Engineer: A phenylalanine stands out in a glycine- and proline-rich loop of this target, a Rap1a immunity protein domain-containing protein from Massilia horti.
The target sequence is: MIFGLLVVVGGYAAGAGKTILFPPQLSSTDFVRQWRGAPGFPADWPPRVQGDKAYAEGYLAAVVDLTQGTKWCSPAQMEPGERDDRVIYAVEKSPTNTNAAKALLDQYVARFPCQ
The starting antibody Fv is: VH: EVQLVQSGAEVKKPGASVKVSCKASGYTFTKNSIYWVRQAPGQGLEWIGEIDSPEGEQNFNEKFKSRATLTVDTSTSTAYLELSSLRSEDTAVYYCARYGAEEYWGQGTLVTVSS VL: DIQMTQSPSSLSASVGDRVTITCKASQNIRYFLAWFQQKPGKAPKGLIYSTDDLYSGVPSRFSGSGSGTDFTLTISSLQPEDFATYYCQQYNRPPLTFGQGTKVEIK

Predicted starting complex, target first:
């Protein structure tokens, strides 16, 4: 039996009757929350936490793929994991909740300008 | 359901070694880590270290690193803590635990070190 | 090593009370903070990880908050089964370290 593709279109009217499409735009606060993980190795994490982390990693990868080498430049002497952790930590410390991709990009640009 | 069952109480003399077992059931043991915590009588909790099954990668509290050995036997789904050169201050209840969607702990093993 | 200091060391409260326990880290641990409950003669039980995420099966009356160095466990309406000692734990850097514990006594 061929299983049909389930298309989820999130329609939600809030306040002024606007529809919020699913998934909603990711906030910087929500990105940091999804990035957190849990105690122990990733294989041990609750399934929700594993899913959240995988989503956040893909989201970050897309931001990096689009902008590295043009908007900012990766430092030659730093591992990508450390580079990314510094950016995410800067977003975590920020009091402003804004679009996650913008917040991440702004921190990459600020910390790792192209020479 | 996940269960961690530890070996029975031990009485040891100073200078001896002890090996505490922690048998896991109710989940696939091949991708989970086990961590060890102890609690001296009337005191708080102290982390000893952790081991990743099946690769056997370990992280230790430096305090115990020279005297503690963590091992895993995947064929029996059993983790082991061996602590050598025992001293009276090693008297404690020793717990194994695993991370997960629910946190799981063994029942504890009392190790008493006295002359 | 990162030292974790809990306050108060003990408290007494009535069923239905809101109970708050604080935990302070000696250095920034971001959100890498867990809370445990331990009843006499029993193994500890995890309540919260990542500052404010509840483990499965933990009642919603438990909540966590904080960031950086200052963290709080709240029990919104204390129940008889909540009589226990509570520990915070940091897992930002090895060695993982626990607070000294807070004993909650029910009057």
């Amino acid at each position: 039996m061929i299983f049909g593709l389930l298309v989820v279109v999130g329609g939600y009217a809030a306040g002024a009757g606007k529809t919020i499409l699913f998934p909603p735009q990711l906030s910087s606060t929500d990105f940091v929350r999804q990035w957190r993980g849990a105690p122990g190795f990733p294989a041990d994490w609750p399934p929700r936490v594993q899913g959240d982390k995988a989503y956040a990693e893909g989201y970050l990868a897309a931001v990096v793929d689009l902008t590295q080498g043009t908007k900012w430049c990766s430092p030659a002497q730093m591992e990508p994991g450390e580079r990314d952790d510094r950016v995410i930590y800067a977003v975590e410390k920020s009091p402003t909740n804004t679009n996650a991709a913008k917040a991440l990009l702004d921190q990459y640009v600020a910390r790792f300008p192209c020479q | 359901e996940v269960q961690l069952v530890q070996s029975g109480a031990e009485v040891k003399k100073p200078g001896a070694s002890v090996k505490v077992s922690c048998k896991a059931s109710g989940y696939t043991f091949t991708k989970n880590s086990i961590y060890w915590v102890r609690q001296a009588p009337g005191q708080g909790l102290e982390w000893i270290g952790e081991i990743d099954s099946p690769e056997g990668e370990q992280n230790f509290n430096e305090k115990f690193k020279s005297r503690a050995t963590l091992t895993v036997d995947t064929s029996t789904s059993t983790a082991y803590l061996e602590l050598s050169s025992l001293r009276s201050e090693d008297t404690a209840v020793y717990y194994c635990a695993r991370y997960g969607a629910e946190e799981y702990w063994g029942q504890g093993t009392l190790v008493t070190v006295s002359s | 090593d990162i030292q974790m200091t809990q306050s108060p060391s003990s408290l007494s409260a009535s069923v239905g009370d809101r109970v708050t326990i604080t935990c302070k880290a000696s250095q920034n641990i971001r959100y890498f903070l867990a809370w445990f409950q331990q009843k006499p003669g029993k193994a500890p039980k995890g309540l919260i990880y990542s500052t404010d995420d509840l483990y499965s099966g933990v009642p919603s009356r438990f909540s966590g908050s904080g960031s950086g160095t200052d963290f709080t466990l709240t029990i919104s309406s204390l129940q008889p089964e909540d009589f226990a000692t509570y520990y915070c734990q940091q897992y930002n850097r090895p060695p993982l370290t626990f607070g000294q514990g807070t004993k909650v006594e029910i009057k």

Analyst: That is F41, whose loop lies between helices bearing charged residues. Target residues go unprefixed, while H: and L: mark the antibody's heavy and light chains, each numbered sequentially. All structures and binding effects here are computed estimates, untested by experiment. Each round is compared with the parent sequence, the best design so far.

Engineer: What do H:I34M and L:Y31F together do to the interaction?

Analyst: They loosen it greatly in the prediction. L:Y31, in CDR-L1, rests against R36 and E92, while H:I34, in CDR-H1, makes no lasting target contact. The variant has no reliable pose, and this pairing cannot separate the mutations' effects.

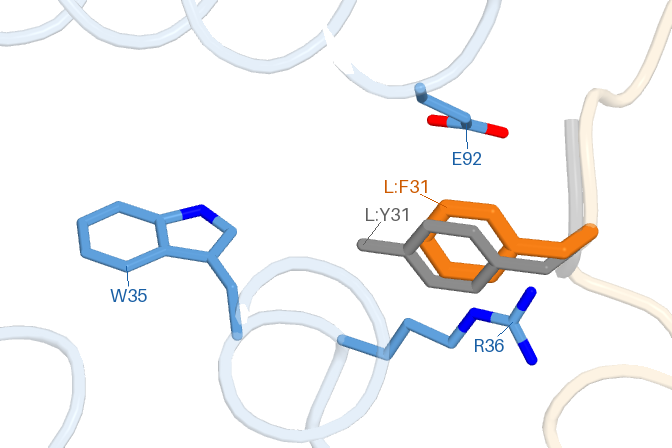
L:Y31F near W35, R36 and E92, with the old side chain gray, the new orange and target residues blue. Each close-up shows one of several predicted models, with close polar atoms joined by dashes; the text goes by what most predictions agree on, which may be fewer bonds.

Engineer: Is binding gained or reduced with H:D52Q and H:R98N?

Analyst: Predicted binding is gained, and both mutations enter the parent sequence. In CDR-H2, H:Q52 lies against F41 as the aspartate did, and a neutral amide may suit that ring better. In CDR-H3, H:R98 grazes D44, whereas asparagine has no persistent contact. Either change could be responsible.

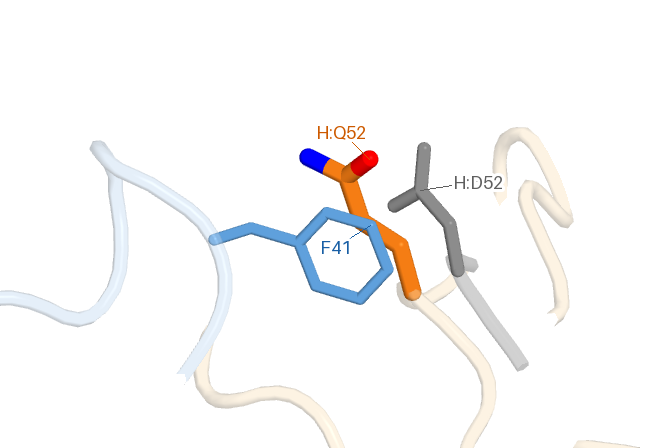
H:D52Q beside F41.

Engineer: Does L:L96R leave the target more firmly bound than the parent sequence does?

Analyst: Yes, more firmly in the model, so it is kept. The CDR-L3 leucine has no regular target contact, but arginine brushes P39 and G40. Its longer reach may help, though such light contact is a thin explanation.

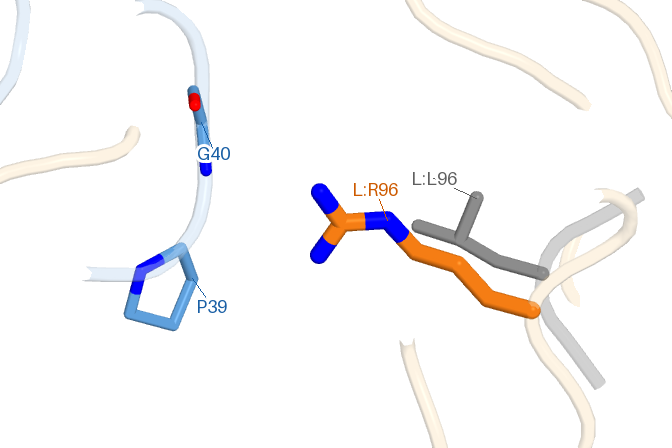
L:L96R with P39 and G40.

Engineer: What would you anticipate from L:Y31F alone?

Analyst: A steep predicted decline. Only a hydroxyl is removed from the ring lying on R36 and E92, yet the complex no longer settles convincingly. The tyrosine's contacts don't explain that sensitivity.

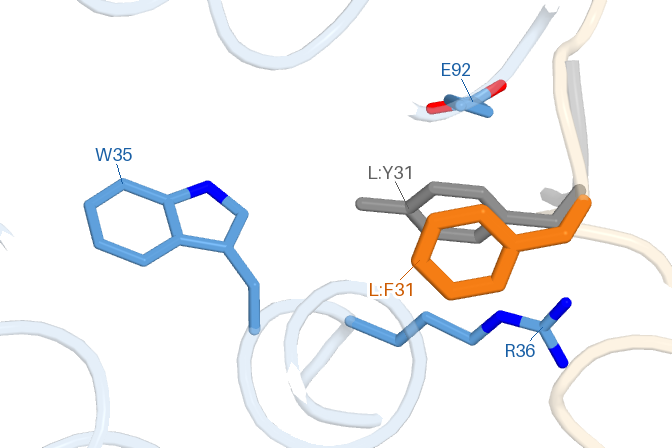
L:Y31F near W35, R36 and E92, with the variant overlaid on the earlier pose.

Engineer: Is H:E57K a gain, a loss or neutral?

Analyst: A large computed loss. The CDR-H2 glutamate sits against F41. Lysine gives up that contact, and L:S50 also stops packing against R36, suggesting that the charge reversal disturbs more than its own surroundings.

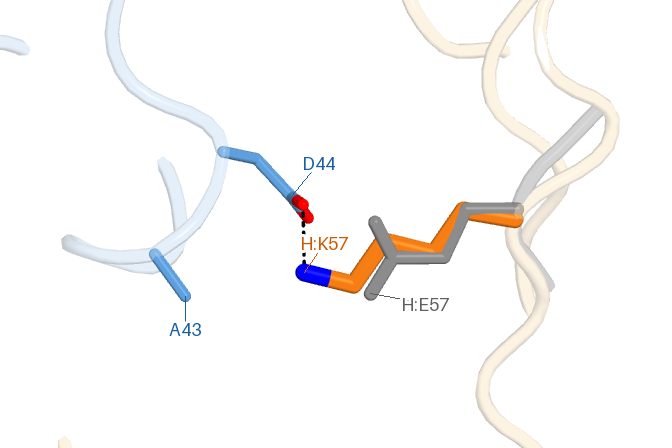
H:E57K near A43 and D44, with the old binder overlaid on the new pose.

Engineer: Say what L:D53N does to the interaction.

Analyst: It is predicted to loosen it sharply. This CDR-L2 aspartate forms a salt bridge with R33, and the asparagine variant cannot be placed with confidence. Asparagine has nearly the same shape, so the negative charge probably matters.

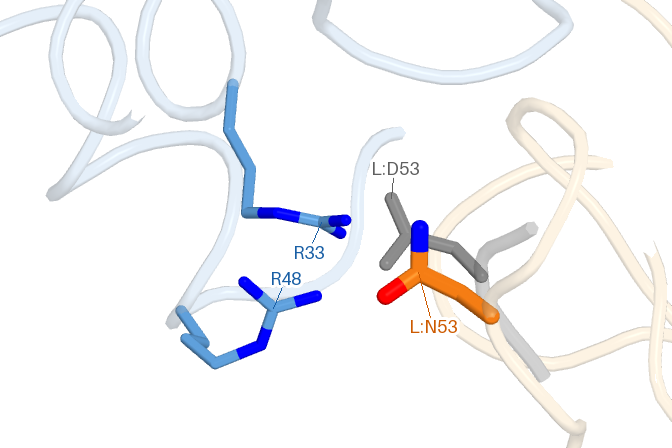
L:D53N near R33 and R48, superimposed on the earlier pose.

Engineer: Is binding gained or reduced with L:Y49S?

Analyst: Greatly reduced, by prediction. This framework tyrosine covers A38 and P39 and hydrogen-bonds to R48. No dependable pose emerges with serine, which is probably too short for either job.

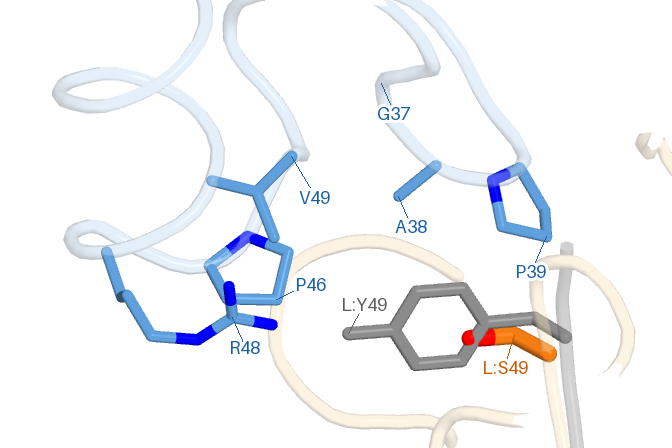
L:Y49S near A38, P39 and R48, superimposed on the earlier pose.

Engineer: Do H:Q58I and L:Y31F together hold the target more firmly?

Analyst: No, far less firmly in the model. H:Q58, in CDR-H2, has no sustained target contact, and the variant's placement is uncertain. Changing the ring against R36 and E92 already does this alone, so we learn little about isoleucine.

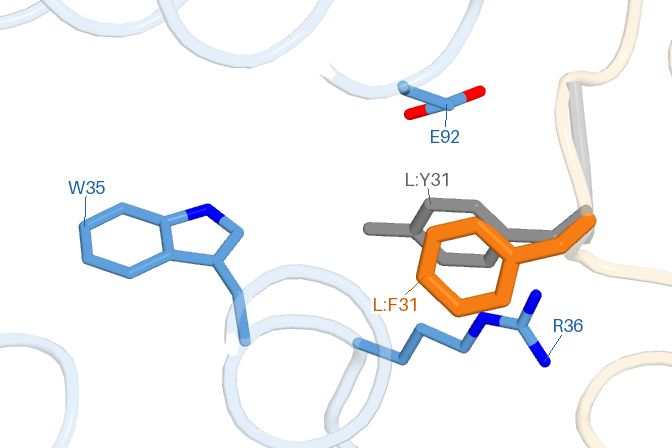
L:Y31F near W35, R36 and E92, overlaid on the earlier pose.

Engineer: What outcome would you expect from L:R30K with L:Y49S?

Analyst: A severe predicted decline, with no trustworthy pose. L:R30, in CDR-L1, forms salt bridges with D85 and E92 and leans on Y89. Lysine keeps the charge without arginine's broad, flat tip, but L:Y49S is enough to account for the result.

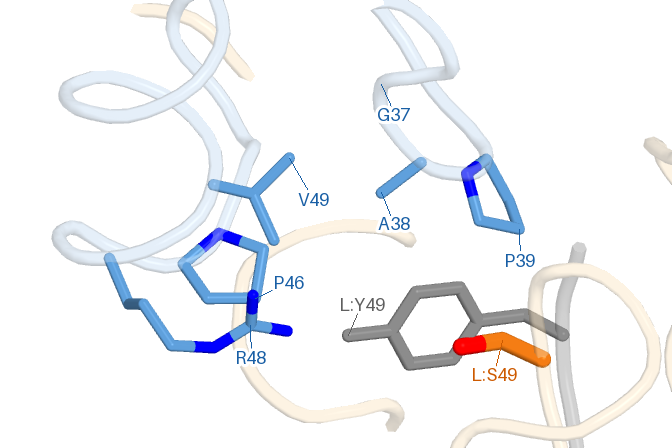
L:Y49S near A38, P39 and R48, overlaid on the earlier pose.

Engineer: Label H:E57L with L:R30K as gain, loss or neutral.

Analyst: A heavy predicted loss, with the pose unresolved. The mutations alter the contact with F41 and the bridges to D85 and E92 simultaneously. Lysine may bridge those acids less well, but losing the glutamate could equally be the cause.

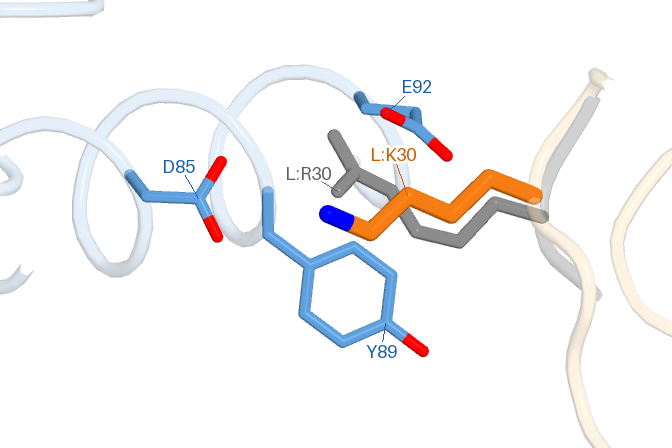
L:R30K near D85, Y89 and E92, superimposed on the earlier pose.

Engineer: What does L:N28S do to the interaction?

Analyst: It loosens the modeled interaction considerably. The CDR-L1 asparagine hydrogen-bonds to Y89, whereas serine only skims it. Serine is polar too, but apparently lacks the reach.

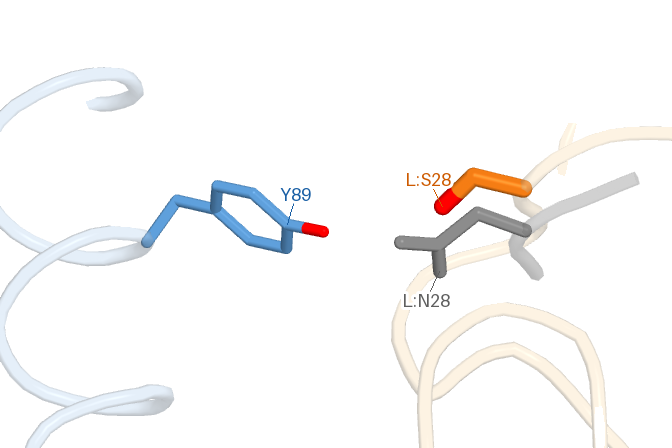
L:N28S beside Y89.

Engineer: Is binding gained or reduced with L:Y31F and L:F32N?

Analyst: Gained, in the prediction, and both join the parent sequence. L:F31 keeps the packing against R36 and E92, while L:N32 gives up its predecessor's faint touch on R36. L:Y91 picks up A38, although L:S50 loses its packing on R36 and its hydrogen bond to the G37 backbone.

L:Y31F alone fares badly on the same parent sequence, so L:F32N changes how it is tolerated. Removing the neighboring ring may let CDR-L1 settle differently.

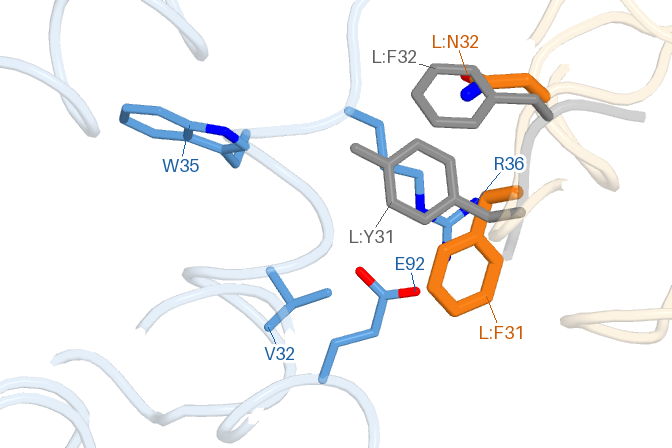
L:Y31F and L:F32N with V32, W35, R36 and E92.

Engineer: Is the target held more firmly with L:N32Y and L:D52N?

Analyst: No, the computed hold is far weaker, and no credible pose remains. Tyrosine restores a ring beside L:F31, while L:D52N removes the CDR-L2 charge that pairs with R33 and R36. Either could plausibly do the damage.

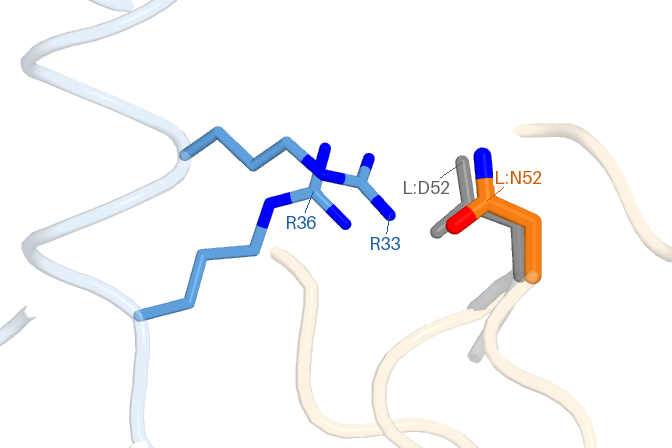
L:D52N near R33 and R36, superimposed on the earlier pose.

Engineer: What would you anticipate from L:Y49I?

Analyst: A large predicted decline. Tyrosine spans A38, P39 and V49 and hydrogen-bonds to R48, but isoleucine retains only P39. Hydrophobicity alone seems insufficient without the ring's breadth and polar tip.

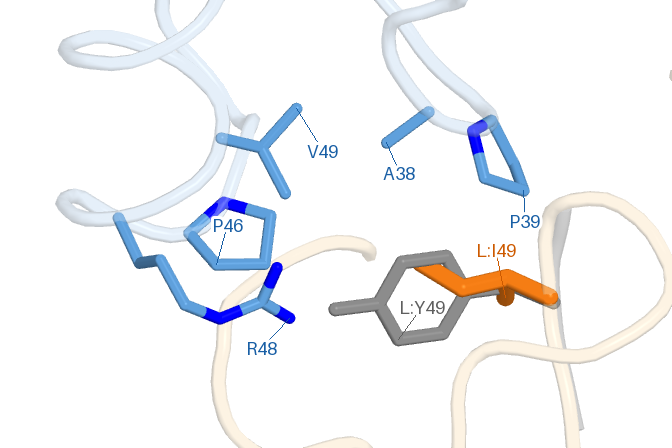
L:Y49I with A38, P39, P46, R48 and V49.

Engineer: Are L:F31Y and L:Y91L together a gain, a loss or neutral?

Analyst: A major modeled loss. L:Y31 still meets R36 and E92, but in CDR-L3, leucine scarcely reaches P39, where L:Y91 covers both A38 and P39. The pose shifts: H:G100 gains a backbone hydrogen bond with P39, while L:R30 stops packing on E92 and L:Y49 loses R48 and V49. I suspect the missing ring, though it isn't isolated.

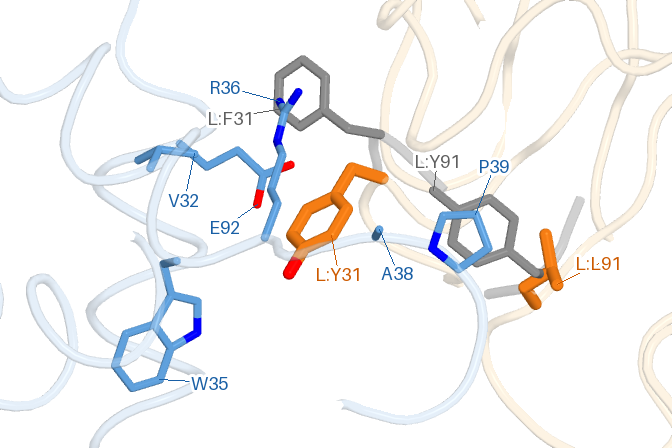
L:F31Y and L:Y91L with V32, W35, R36, A38, P39 and E92.

Engineer: Say what H:S33H and L:Y49F do to the interaction.

Analyst: They loosen it, the model suggests. In CDR-H1, histidine contacts G40 and F41 but forfeits serine's hydrogen bonding to D44. L:F49 keeps the tyrosine's packing and adds P46, yet cannot hydrogen-bond to R48. The H:E50 contact with F41, the L:D53 bridge to R33 and the L:Y91 contact with A38 also disappear. Added packing apparently doesn't repay these losses, whichever mutation dominates.

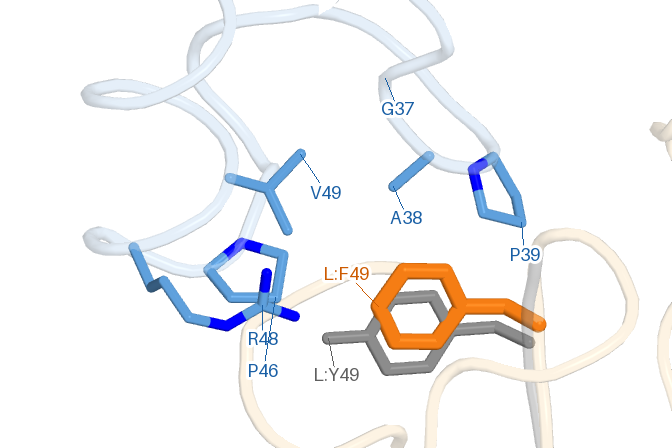
L:Y49F near A38, P39, P46, R48 and V49.

Engineer: Is binding gained or reduced with L:R30D and L:Y49Q?

Analyst: Predicted binding is drastically reduced, leaving no well-defined pose. Aspartate would put a negative charge near D85 and E92, and glutamine removes the ring over A38, P39 and V49. Both look unfavorable, but their shares are unknown.

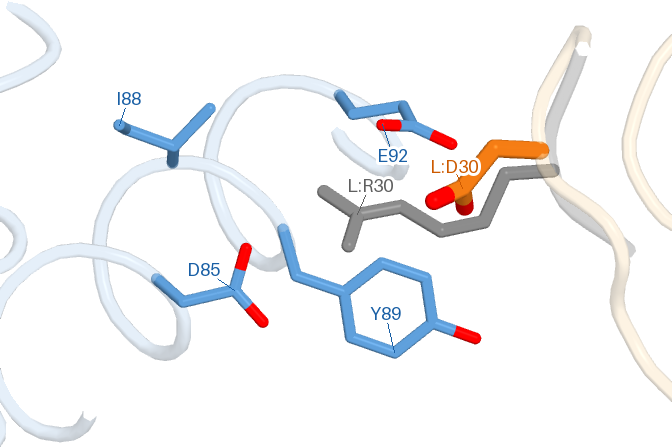
L:R30D near D85, I88, Y89 and E92, superimposed on the earlier pose.

Engineer: Which design comes out best overall?

Analyst: The one carrying H:D52Q, H:R98N, L:Y31F, L:F32N and L:L96R. It has a confidently modeled interface and is predicted to bind far better than the start.
Its sequence is: VH: EVQLVQSGAEVKKPGASVKVSCKASGYTFTKNSIYWVRQAPGQGLEWIGEIQSPEGEQNFNEKFKSRATLTVDTSTSTAYLELSSLRSEDTAVYYCANYGAEEYWGQGTLVTVSS VL: DIQMTQSPSSLSASVGDRVTITCKASQNIRFNLAWFQQKPGKAPKGLIYSTDDLYSGVPSRFSGSGSGTDFTLTISSLQPEDFATYYCQQYNRPPRTFGQGTKVEIK

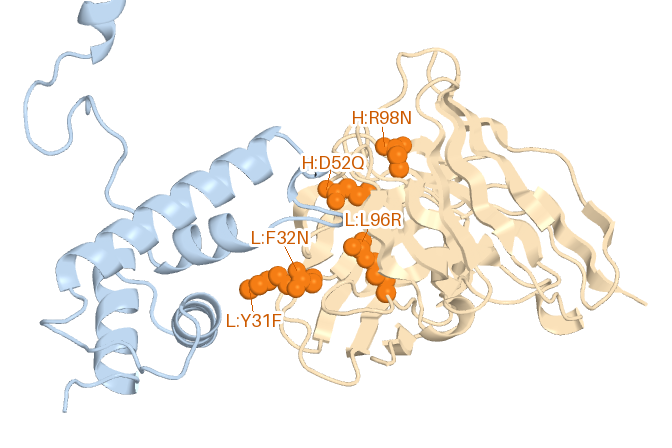
The final complex, with the target pale blue, the binder pale orange and side chains that differ from the start as orange spheres.

Engineer: What does this target want from a binder?

Analyst: The predictions favor complementary charges along its helices: acids at L:52 and L:53 facing R33, R36 and R48, and arginine at L:30 facing D85 and E92. They also favor an asparagine at L:28 that reaches Y89.

Around P39 they favor aromatic rings, with tyrosines at L:49, L:91 and H:99, and arginine nearby at L:96. F41 is surrounded by H:E50, H:Q52, H:E57 and H:S33, whose small polar side chain also bonds to D44. Against R36 and E92, phenylalanine at L:31 is favored when paired with asparagine at L:32.

They argue against shrinking L:Y49, shortening L:N28, neutralizing L:D53, reversing the charge of H:E57 or introducing L:Y31F while L:F32 remains.